The starting design was an antibody Fv that sat across a helix of its target, a YlxR family protein from Chloroflexota, with loops from both chains making contact. The structures and outcomes here all came from computation, and no affinity was measured. Numbering is sequential along each chain, not an antibody scheme.

Target: MGLKTVRKTQGNRPKHVPQRTCIACRQVAGKRALVRLVRTEQGVEVDPTGKRSGRGAYLHPYQECWQAALRSNRLEQALRTRISEANRQQLAAYMATLPLNAAADQAADEHHEVKSTAETHVSHPRP

Starting design: VH: EVQLVESGGGLVKPGGSLKLSCTASGFTFSSYWMSWVRQTPEKRLEWVAFIGSDGGYKYYPDTVKGRFTISRDNAENTLYLQMSSLKSEDTAIYYCARFYNGGLDYWGLGTTLTVSS VL: DIQMTQSPSSLSASLGGRVTITCKASQDIYGLLAWYQHKPGKGPRLLIHYTSKLAPGIPSRFSGSGSGRDYSFSISNLEPEDVATYYCLQLGYFFSFGAGTKLELK

Folding the sequences together gives this model.
């Protein structure tokens, strides 16, 4: 009996999702879990569909990752371009609209379910 | 519940200065980017400034750059707007607003600045 | 700098009716658009964000749609409380508001 079953393997990842690395936290995620930024003639721009031509870089859609990228030269290095102050302001304005981190994003998803919570008639947490 | 309460508006002559405050409650203030937005007498809404959650990343449109300073005190849950060299076109209702998830999701009731001779 | 052209500037409609307001951006804003309701003496109220997602507590008679540069907002089954001025806000490149649409009931 060779059942060493307590260690369940994690579920297999879908084979069809391309993987990308967030340039801020260096973690790998499915491409759809990341926001692509693309170098254009007008500067660095957000590419929400992922379909614009040009050199791209990827960030998690969280302020923590964007702050780290914008406070360093990592985005400039990844895209092999300089980012002007006006362009940094544009990117920071986009960052302002993001959740702080994954936990904040999870809480926001629960709020998107209109009336997903039980009515406030109150299961009090009292024994 | 989230609450944002602005104060400090009033009547000021051109060239004068005024500091607005916004006290926040009902959320972790230090986790959110904040903005000042104003409504002109013509009923247009204009962003005035925004600031990052830790007080970094201060941004202004050209119309106020160099004259207005956004700041925050996370220990006091308070957002500030220091205004100087005021002009008649700065007359507006000034709102404090919180950034979240693709919008400005909570706003205060506003405080009125009137700049006139 | 993105200009938002909001139309119409004013509307008059009957109780129980339906209205539609549009915003056109001067360039692609990639669905980063919100809609606000504003009444005198109050702060603006977020109705819709990300083009079509209702904010918490907003009734489903409010709706939004669009993509690229072209966005629409509708109110169905109009109620007296809907008398207000409505604004779009783009967040694709800094922040720009539409000029507003004043809604009145007949």
């Amino acid at each position: 009996m060779g059942l060493k079953t307590v260690r369940k393997t994690q579920g297999n990842r879908p084979k069809h999702v391309p993987q990308r690395t967030c340039i801020a936290c260096r973690q790998v995620a499915g491409k759809r879990a990341l926001v692509r930024l693309v170098r254009t003639e007008q500067g660095v721009e957000v590419d929400p569909t992922g379909k614009r031509s040009g050199r791209g870089a990827y960030l998690h859609p969280y302020q923590e990752c964007w702050q780290a990228a914008l406070r360093s030269n990592r985005l400039e290095q990844a895209l092999r371009t300089r980012i002007s102050e006006a362009n940094r302001q544009q990117l920071a304005a986009y960052m302002a609209t993001l959740p702080l981190n994954a936990a904040a994003d999870q809480a926001a998803d629960e709020h998107h379910e209109v009336k997903s919570t039980a009515e406030t008639h109150v299961s009090h947490p009292r024994p | 519940e989230v609450q944002l309460v602005e104060s400090g508006g009033g009547l000021v002559k051109p060239g004068g200065s005024l500091k607005l405050s916004c006290t926040a409650s009902g959320f972790t203030f230090s986790s959110y980017w904040m903005s000042w937005v104003r409504q002109t007498p013509e009923k247009r809404l204009e962003w005035v400034a925004f600031i990052g959650s830790d007080g970094g990343y201060k941004y202004y449109p050209d119309t106020v750059k160099g004259r207005f300073t956004i700041s925050r005190d996370n220990a006091e849950n308070t957002l500030y707007l220091q205004m100087s060299s005021l002009k008649s076109e700065d007359t507006a209702i000034y709102y404090c607003a919180r950034f979240y998830n693709g919008g400005l999701d909570y706003w205060g009731l506003g405080t009125t600045l009137t700049v006139s001779s | 700098d993105i200009q938002m052209t909001q139309s119409p500037s004013s509307l008059s409609a009957s109780l129980g009716g339906r209205v539609t307001i549009t915003c056109k951006a001067s360039q692609d804003i990639y669905g980063l658009l919100a809609w606000y309701q504003h009444k005198p003496g109050k702060g603006p109220r977020l109705l819709i964000h990300y083009t079509s997602k209702l904010a918490p507590g907003i009734p489903s008679r409010f709706s939004g749609s669009g993509s690229g540069r072209d966005y629409s907002f509708s109110i169905s089954n109009l109620e007296p409380e809907d008398v207000a001025t409505y604004y779009c806000l783009q967040l694709g490149y800094f922040f720009s508001f539409g000029a507003g649409t004043k809604l009145e009931l007949k």

Heavy-chain Trp33 and light-chain Phe94 lay against the target helix spanning Gln89 to Thr97. Heavy-chain Asn101 and Gly102 made backbone hydrogen bonds with target Thr97, and heavy-chain Asp54 formed a salt bridge with target Arg71.

Step 1 was light-chain A55K+Y93N. Ala55 in CDR-L2 had no lasting contact, while Tyr93 in CDR-L3 rested on target Gln90. The variant's predicted affinity rose above the starting design's, making it the current lead. Lys55 found no partner and Asn93 only grazed Gln90, so the contacts did not explain the gain.

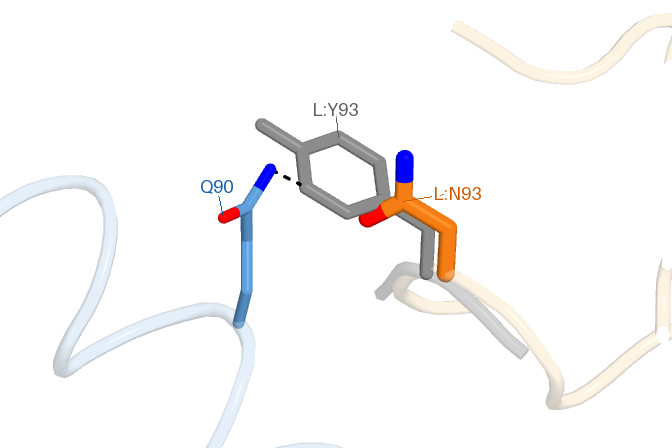
Light-chain Y93N beside target Gln90, with the old side chain gray, the new one orange and the target blue. Here and below, any dashes link polar atoms that lie close in one sampled model; the description keeps to bonds found in a majority of the models.

Step 2 was heavy-chain W33F+Y100N. Trp33 in CDR-H1 covered target Ala92, Met95 and Ala96; Tyr100 in CDR-H3 touched target Ala108 and hydrogen-bonded to the Ala104 backbone. Modeling suggested that the binder gained affinity, and both swaps were kept. Phe33 met target Gln63, Met95 and Ala96, Asn100 brushed target Thr97, and heavy-chain Ser53 gained a hydrogen bond to target Gln67. The pose shifted, so smaller side chains may have let the Fv settle better.

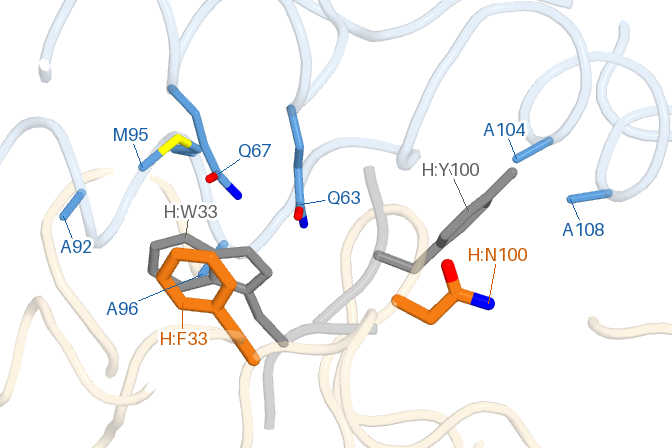
Heavy-chain W33F+Y100N with target Gln63, Gln67, Ala92, Met95, Ala96, Ala104 and Ala108.

Step 3 was heavy-chain F99I + light-chain G92Y. Phe99 leaned on target Ala96, and Gly92 had no stable contact. Judged against the current lead, the modeled hold was firmer, and both swaps were carried forward. Ile99 reached target Ala96 and Thr97, while Tyr92 lay against target Val46, Pro48 and Tyr94 and hydrogen-bonded to the Val46 backbone. As the pose moved, light-chain Tyr50 and Asn93 gained hydrogen bonds to the target's Thr97 backbone and Gln90, respectively. Covering a hydrophobic patch with a ring plausibly helped, though neither swap was tested alone.

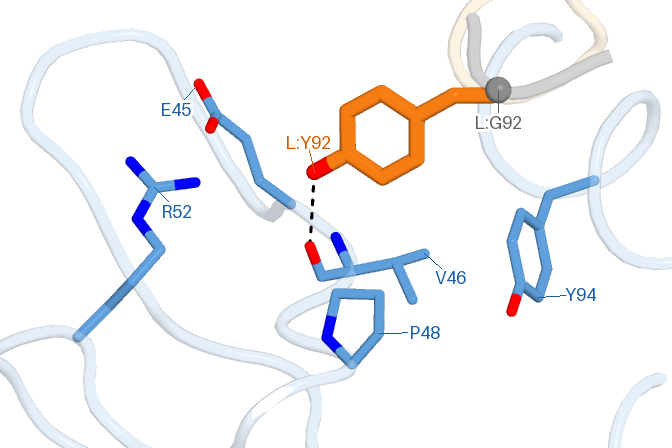
Light-chain G92Y with target Val46, Pro48 and Tyr94.

Step 4 was heavy-chain S53G + light-chain F94N. Ser53 by then only skimmed target Gln67, whereas Phe94 covered target Gln89, Gln90 and Ala93. The pair was predicted to be binding-neutral and was not kept. Asn94 stayed against Gln90 and hydrogen-bonded to Gln89, perhaps making up for the lost ring.

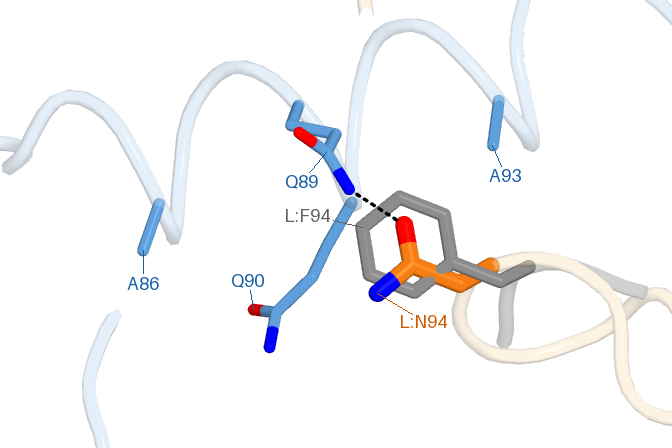
Light-chain F94N with target Ala86, Gln89, Gln90 and Ala93.

Step 5, heavy-chain N101D + light-chain F94G, changed a backbone partner of target Thr97 and the same ring over target Gln89, Gln90 and Ala93. This binder was expected to engage less tightly than the current lead. Asp101 kept the backbone bond, but Gly94 scarcely reached Ala93, and light-chain Tyr50 lost its hydrogen bond. Glycine offered neither packing nor a polar substitute, a likely cost, although the new charge may also have mattered.

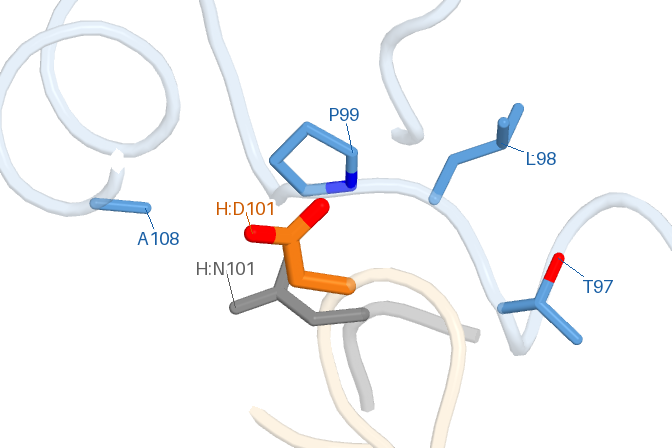
Heavy-chain N101D with target Thr97, Leu98, Pro99 and Ala108.

Step 6 was heavy-chain S31D + light-chain F94N, replacing that ring again along with a serine that grazed target Gln63 and Leu100. Predicted affinity stayed about level, and the current lead stood. Asp31 remained marginal, and Asn94 again hydrogen-bonded to target Gln89, supporting the idea that an amide could stand in there.

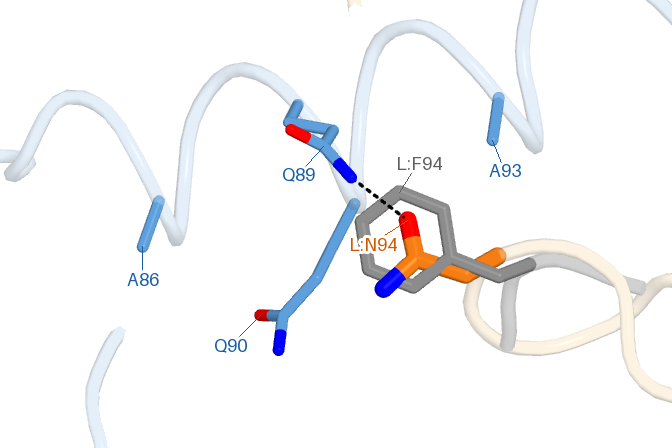
Light-chain F94N near target Gln89, Gln90 and Ala93.

Step 7 was heavy-chain F33L+Y59S. Phe33 sat on target Ala92, Met95 and Ala96, and Tyr59 in CDR-H2 on target Gln89. Modeling suggested that the binder lost affinity. Ser59 still reached Gln89, but Leu33 gave up Ala92, and heavy-chain Tyr57 came off Met95. The smaller side chains probably covered the helix less fully.

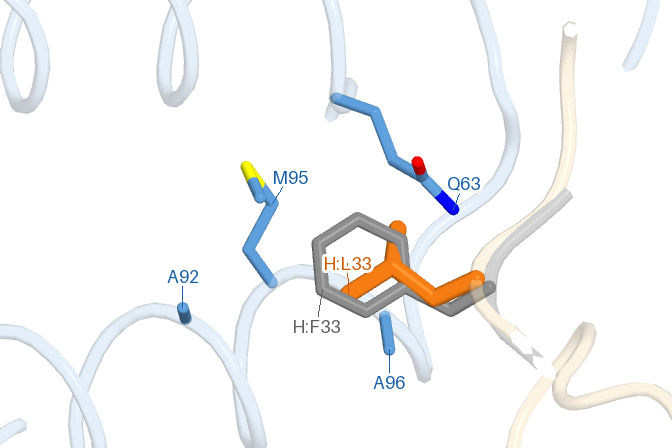
Heavy-chain F33L with target Gln63, Ala92, Met95 and Ala96.

Step 8 was heavy-chain S31D+K58I. Ser31 lightly touched target Gln63 and Leu100, as Lys58 did target Gln89. Against the current lead, the computed hold was neither firmer nor looser, so neither swap stayed. Ile58 remained peripheral, and Asp31 picked up Leu100 as heavy-chain Tyr32 released it, apparently an even trade.

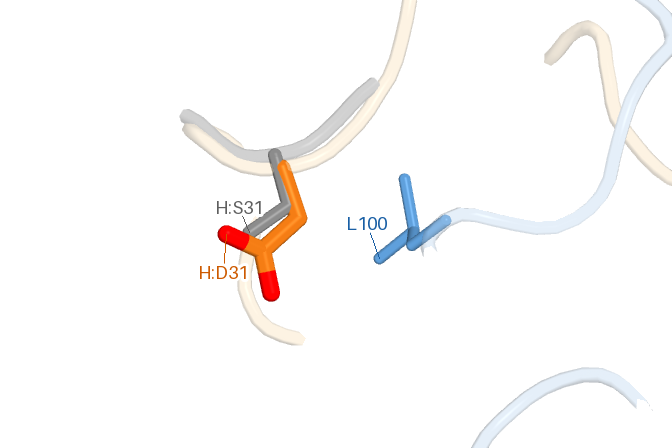
Heavy-chain S31D beside target Leu100.

Step 9 was heavy-chain F33W + light-chain N93G. Phe33 covered target Ala92, Met95 and Ala96, and Asn93 hydrogen-bonded to target Gln90. The pair was a large predicted loss for binding. Trp33 kept those contacts and added a hydrogen bond to target Gln63, but Gly93 held nothing. The shifted pose also cost heavy-chain Ile99 and light-chain Tyr50 their contacts with target Thr97. The bulkier ring, the missing amide or a floppier CDR-L3 could each have contributed.

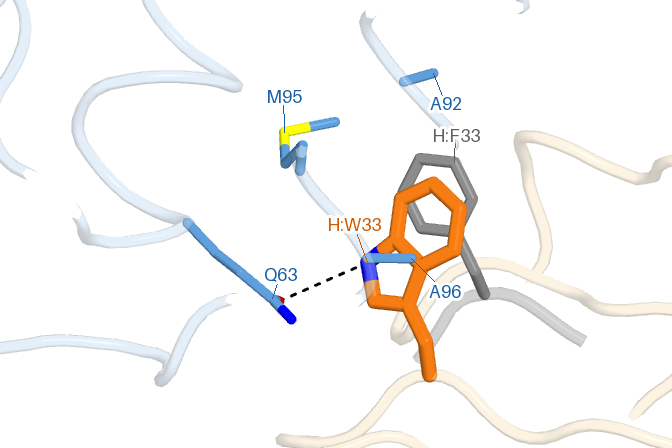
Heavy-chain F33W with target Gln63, Ala92, Met95 and Ala96.

Step 10 was light-chain L32A+K53R. Leu32 in CDR-L1 touched target Tyr94, and Lys53 formed a salt bridge with target Asp109. In the model, this binder engaged about as tightly as the current lead, which was retained. Neither new residue kept a steady contact, suggesting that both interactions were dispensable.

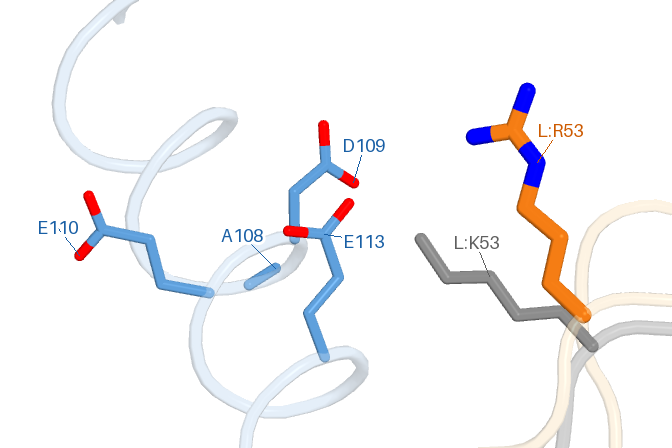
Light-chain K53R with target Ala108, Asp109, Glu110 and Glu113.

Step 11 was heavy-chain Y32V+F33E. Tyr32 rested on target Leu100, and Phe33 on target Ala92, Met95 and Ala96. Predicted affinity sank below the current lead's. Val32 lost contact, and Glu33 held only Ala96. A carboxylate likely suited this nonpolar surface poorly, though losing Leu100 may have added to the cost.

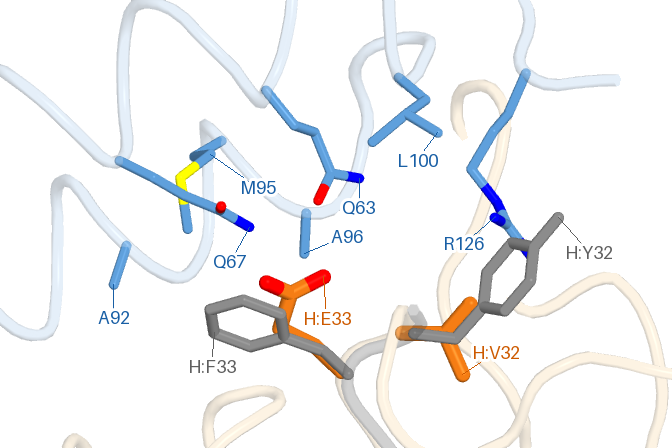
Heavy-chain Y32V+F33E with target Ala92, Met95, Ala96 and Leu100.

Step 12 was heavy-chain Y57K + light-chain F94Y. Tyr57 lay along target Gln89, Ala92 and Met95, and Phe94 along target Gln89, Gln90 and Ala93. Modeling indicated a drop in affinity. Lys57 made no lasting contact, while Tyr94 kept Gln90 and Ala93. Removing the heavy-chain ring seemed the likelier cause, but light-chain Phe95 also slipped off target Ala93.

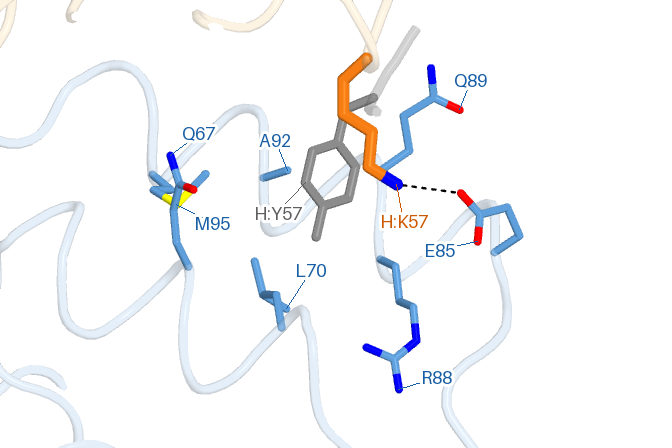
Heavy-chain Y57K with target Arg88, Gln89, Ala92 and Met95.

Step 13 was heavy-chain Y59F + light-chain K53E. Tyr59 touched target Gln89, and Lys53 paired with target Asp109. The predicted hold was neither firmer nor looser, leaving the current lead in place. Phe59 spread onto target Ala92 and Ala93, while the salt bridge and some packing elsewhere disappeared. Gains may have offset losses, and the bridge again looked unimportant.

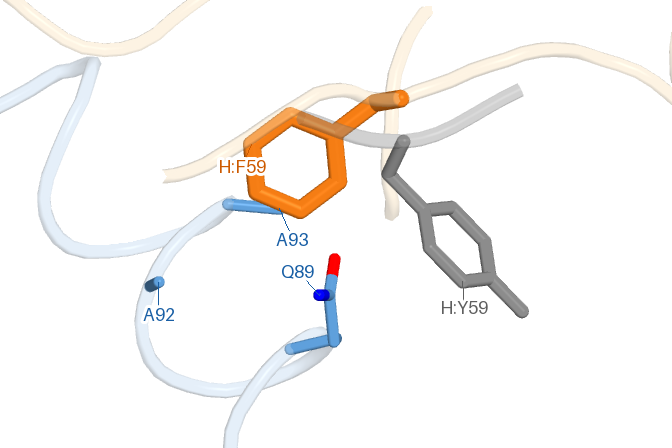
Heavy-chain Y59F with target Gln89, Ala92 and Ala93.

Step 14 was heavy-chain G55S+I99L. Gly55 had no regular partner, and Ile99 touched target Ala96 and Thr97. The swaps were computed to be binding-neutral and were dropped. Ser55 stayed free and Leu99 kept only Ala96, so a similar aliphatic side chain seemed sufficient.

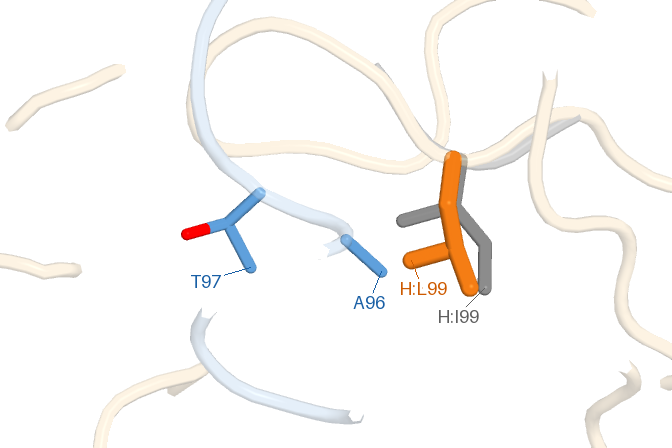
Heavy-chain I99L with target Ala96 and Thr97.

Step 15 was heavy-chain Y57V + light-chain Y50L. Tyr57 covered target Gln89, Ala92 and Met95, and Tyr50 hydrogen-bonded to the target's Thr97 backbone. This binder was predicted to engage far less tightly than the current lead. Neither replacement held the target, and light-chain Asn93 lost its bond to target Gln90 as the pose moved. Short aliphatic side chains presumably lacked the tyrosines' reach.

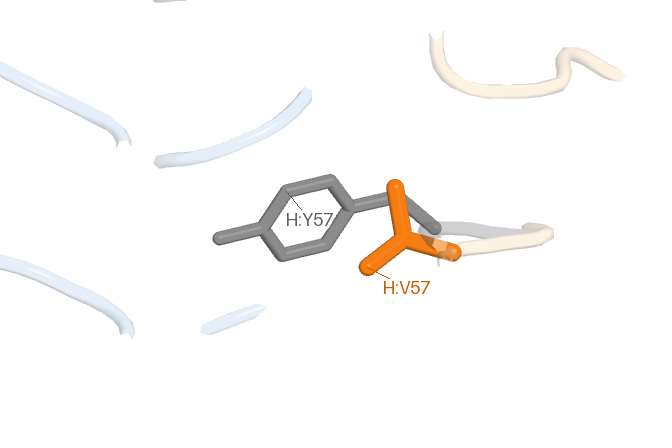
Heavy-chain Y57V, with the old binder laid onto the new pose and no target residue close enough to draw.

Step 16 was light-chain L32V+L54R. Leu32 leaned on target Tyr94, and Leu54 had no stable contact. Predicted affinity stayed about level, so the current lead was unchanged. Val32 merely brushed Tyr94 and Arg54 found no partner, again suggesting that light-chain position 32 contributed little.

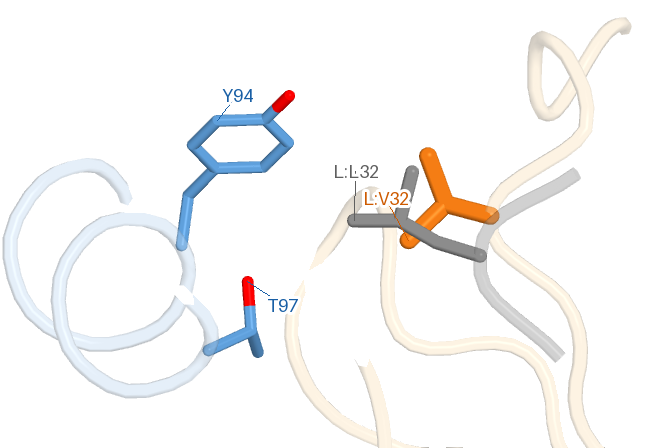
Light-chain L32V with target Tyr94 and Thr97.

The best design overall came from step 3 and was predicted to bind far better than the start. It carried heavy-chain W33F+F99I+Y100N and light-chain A55K+G92Y+Y93N.

Final design: VH: EVQLVESGGGLVKPGGSLKLSCTASGFTFSSYFMSWVRQTPEKRLEWVAFIGSDGGYKYYPDTVKGRFTISRDNAENTLYLQMSSLKSEDTAIYYCARINNGGLDYWGLGTTLTVSS VL: DIQMTQSPSSLSASLGGRVTITCKASQDIYGLLAWYQHKPGKGPRLLIHYTSKLKPGIPSRFSGSGSGRDYSFSISNLEPEDVATYYCLQLYNFFSFGAGTKLELK

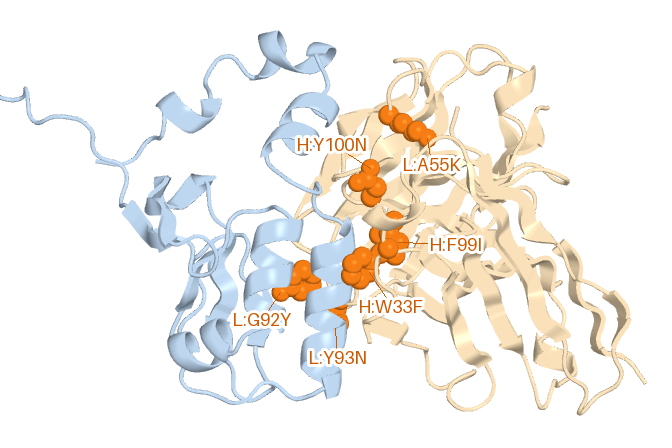
The final complex, with the target pale blue, the binder pale orange and side chains that differ from the start as orange spheres.

For this target, the predictions favored nonpolar cover over the helix face bearing Ala92, Met95 and Ala96: on the heavy chain, phenylalanine at 33, tyrosine at 57 and isoleucine or leucine at 99. The favored design also held the target's Thr97 backbone through heavy-chain Asn101 and Gly102 and light-chain Tyr50. Its CDR-L3 placed Tyr92 on the target's Val46, Pro48 and Tyr94 patch and Asn93 on target Gln90, while either phenylalanine or asparagine served at light-chain 94. Light-chain 32 and 53 and heavy-chain 31 looked forgiving.

Because swaps came in pairs, blame for any one remained an inference. With that caveat, the predictions argued against leucine, glutamate or tryptophan at heavy-chain 33, against glycine at light-chain 93 or 94, and against giving up the ring at heavy-chain 57.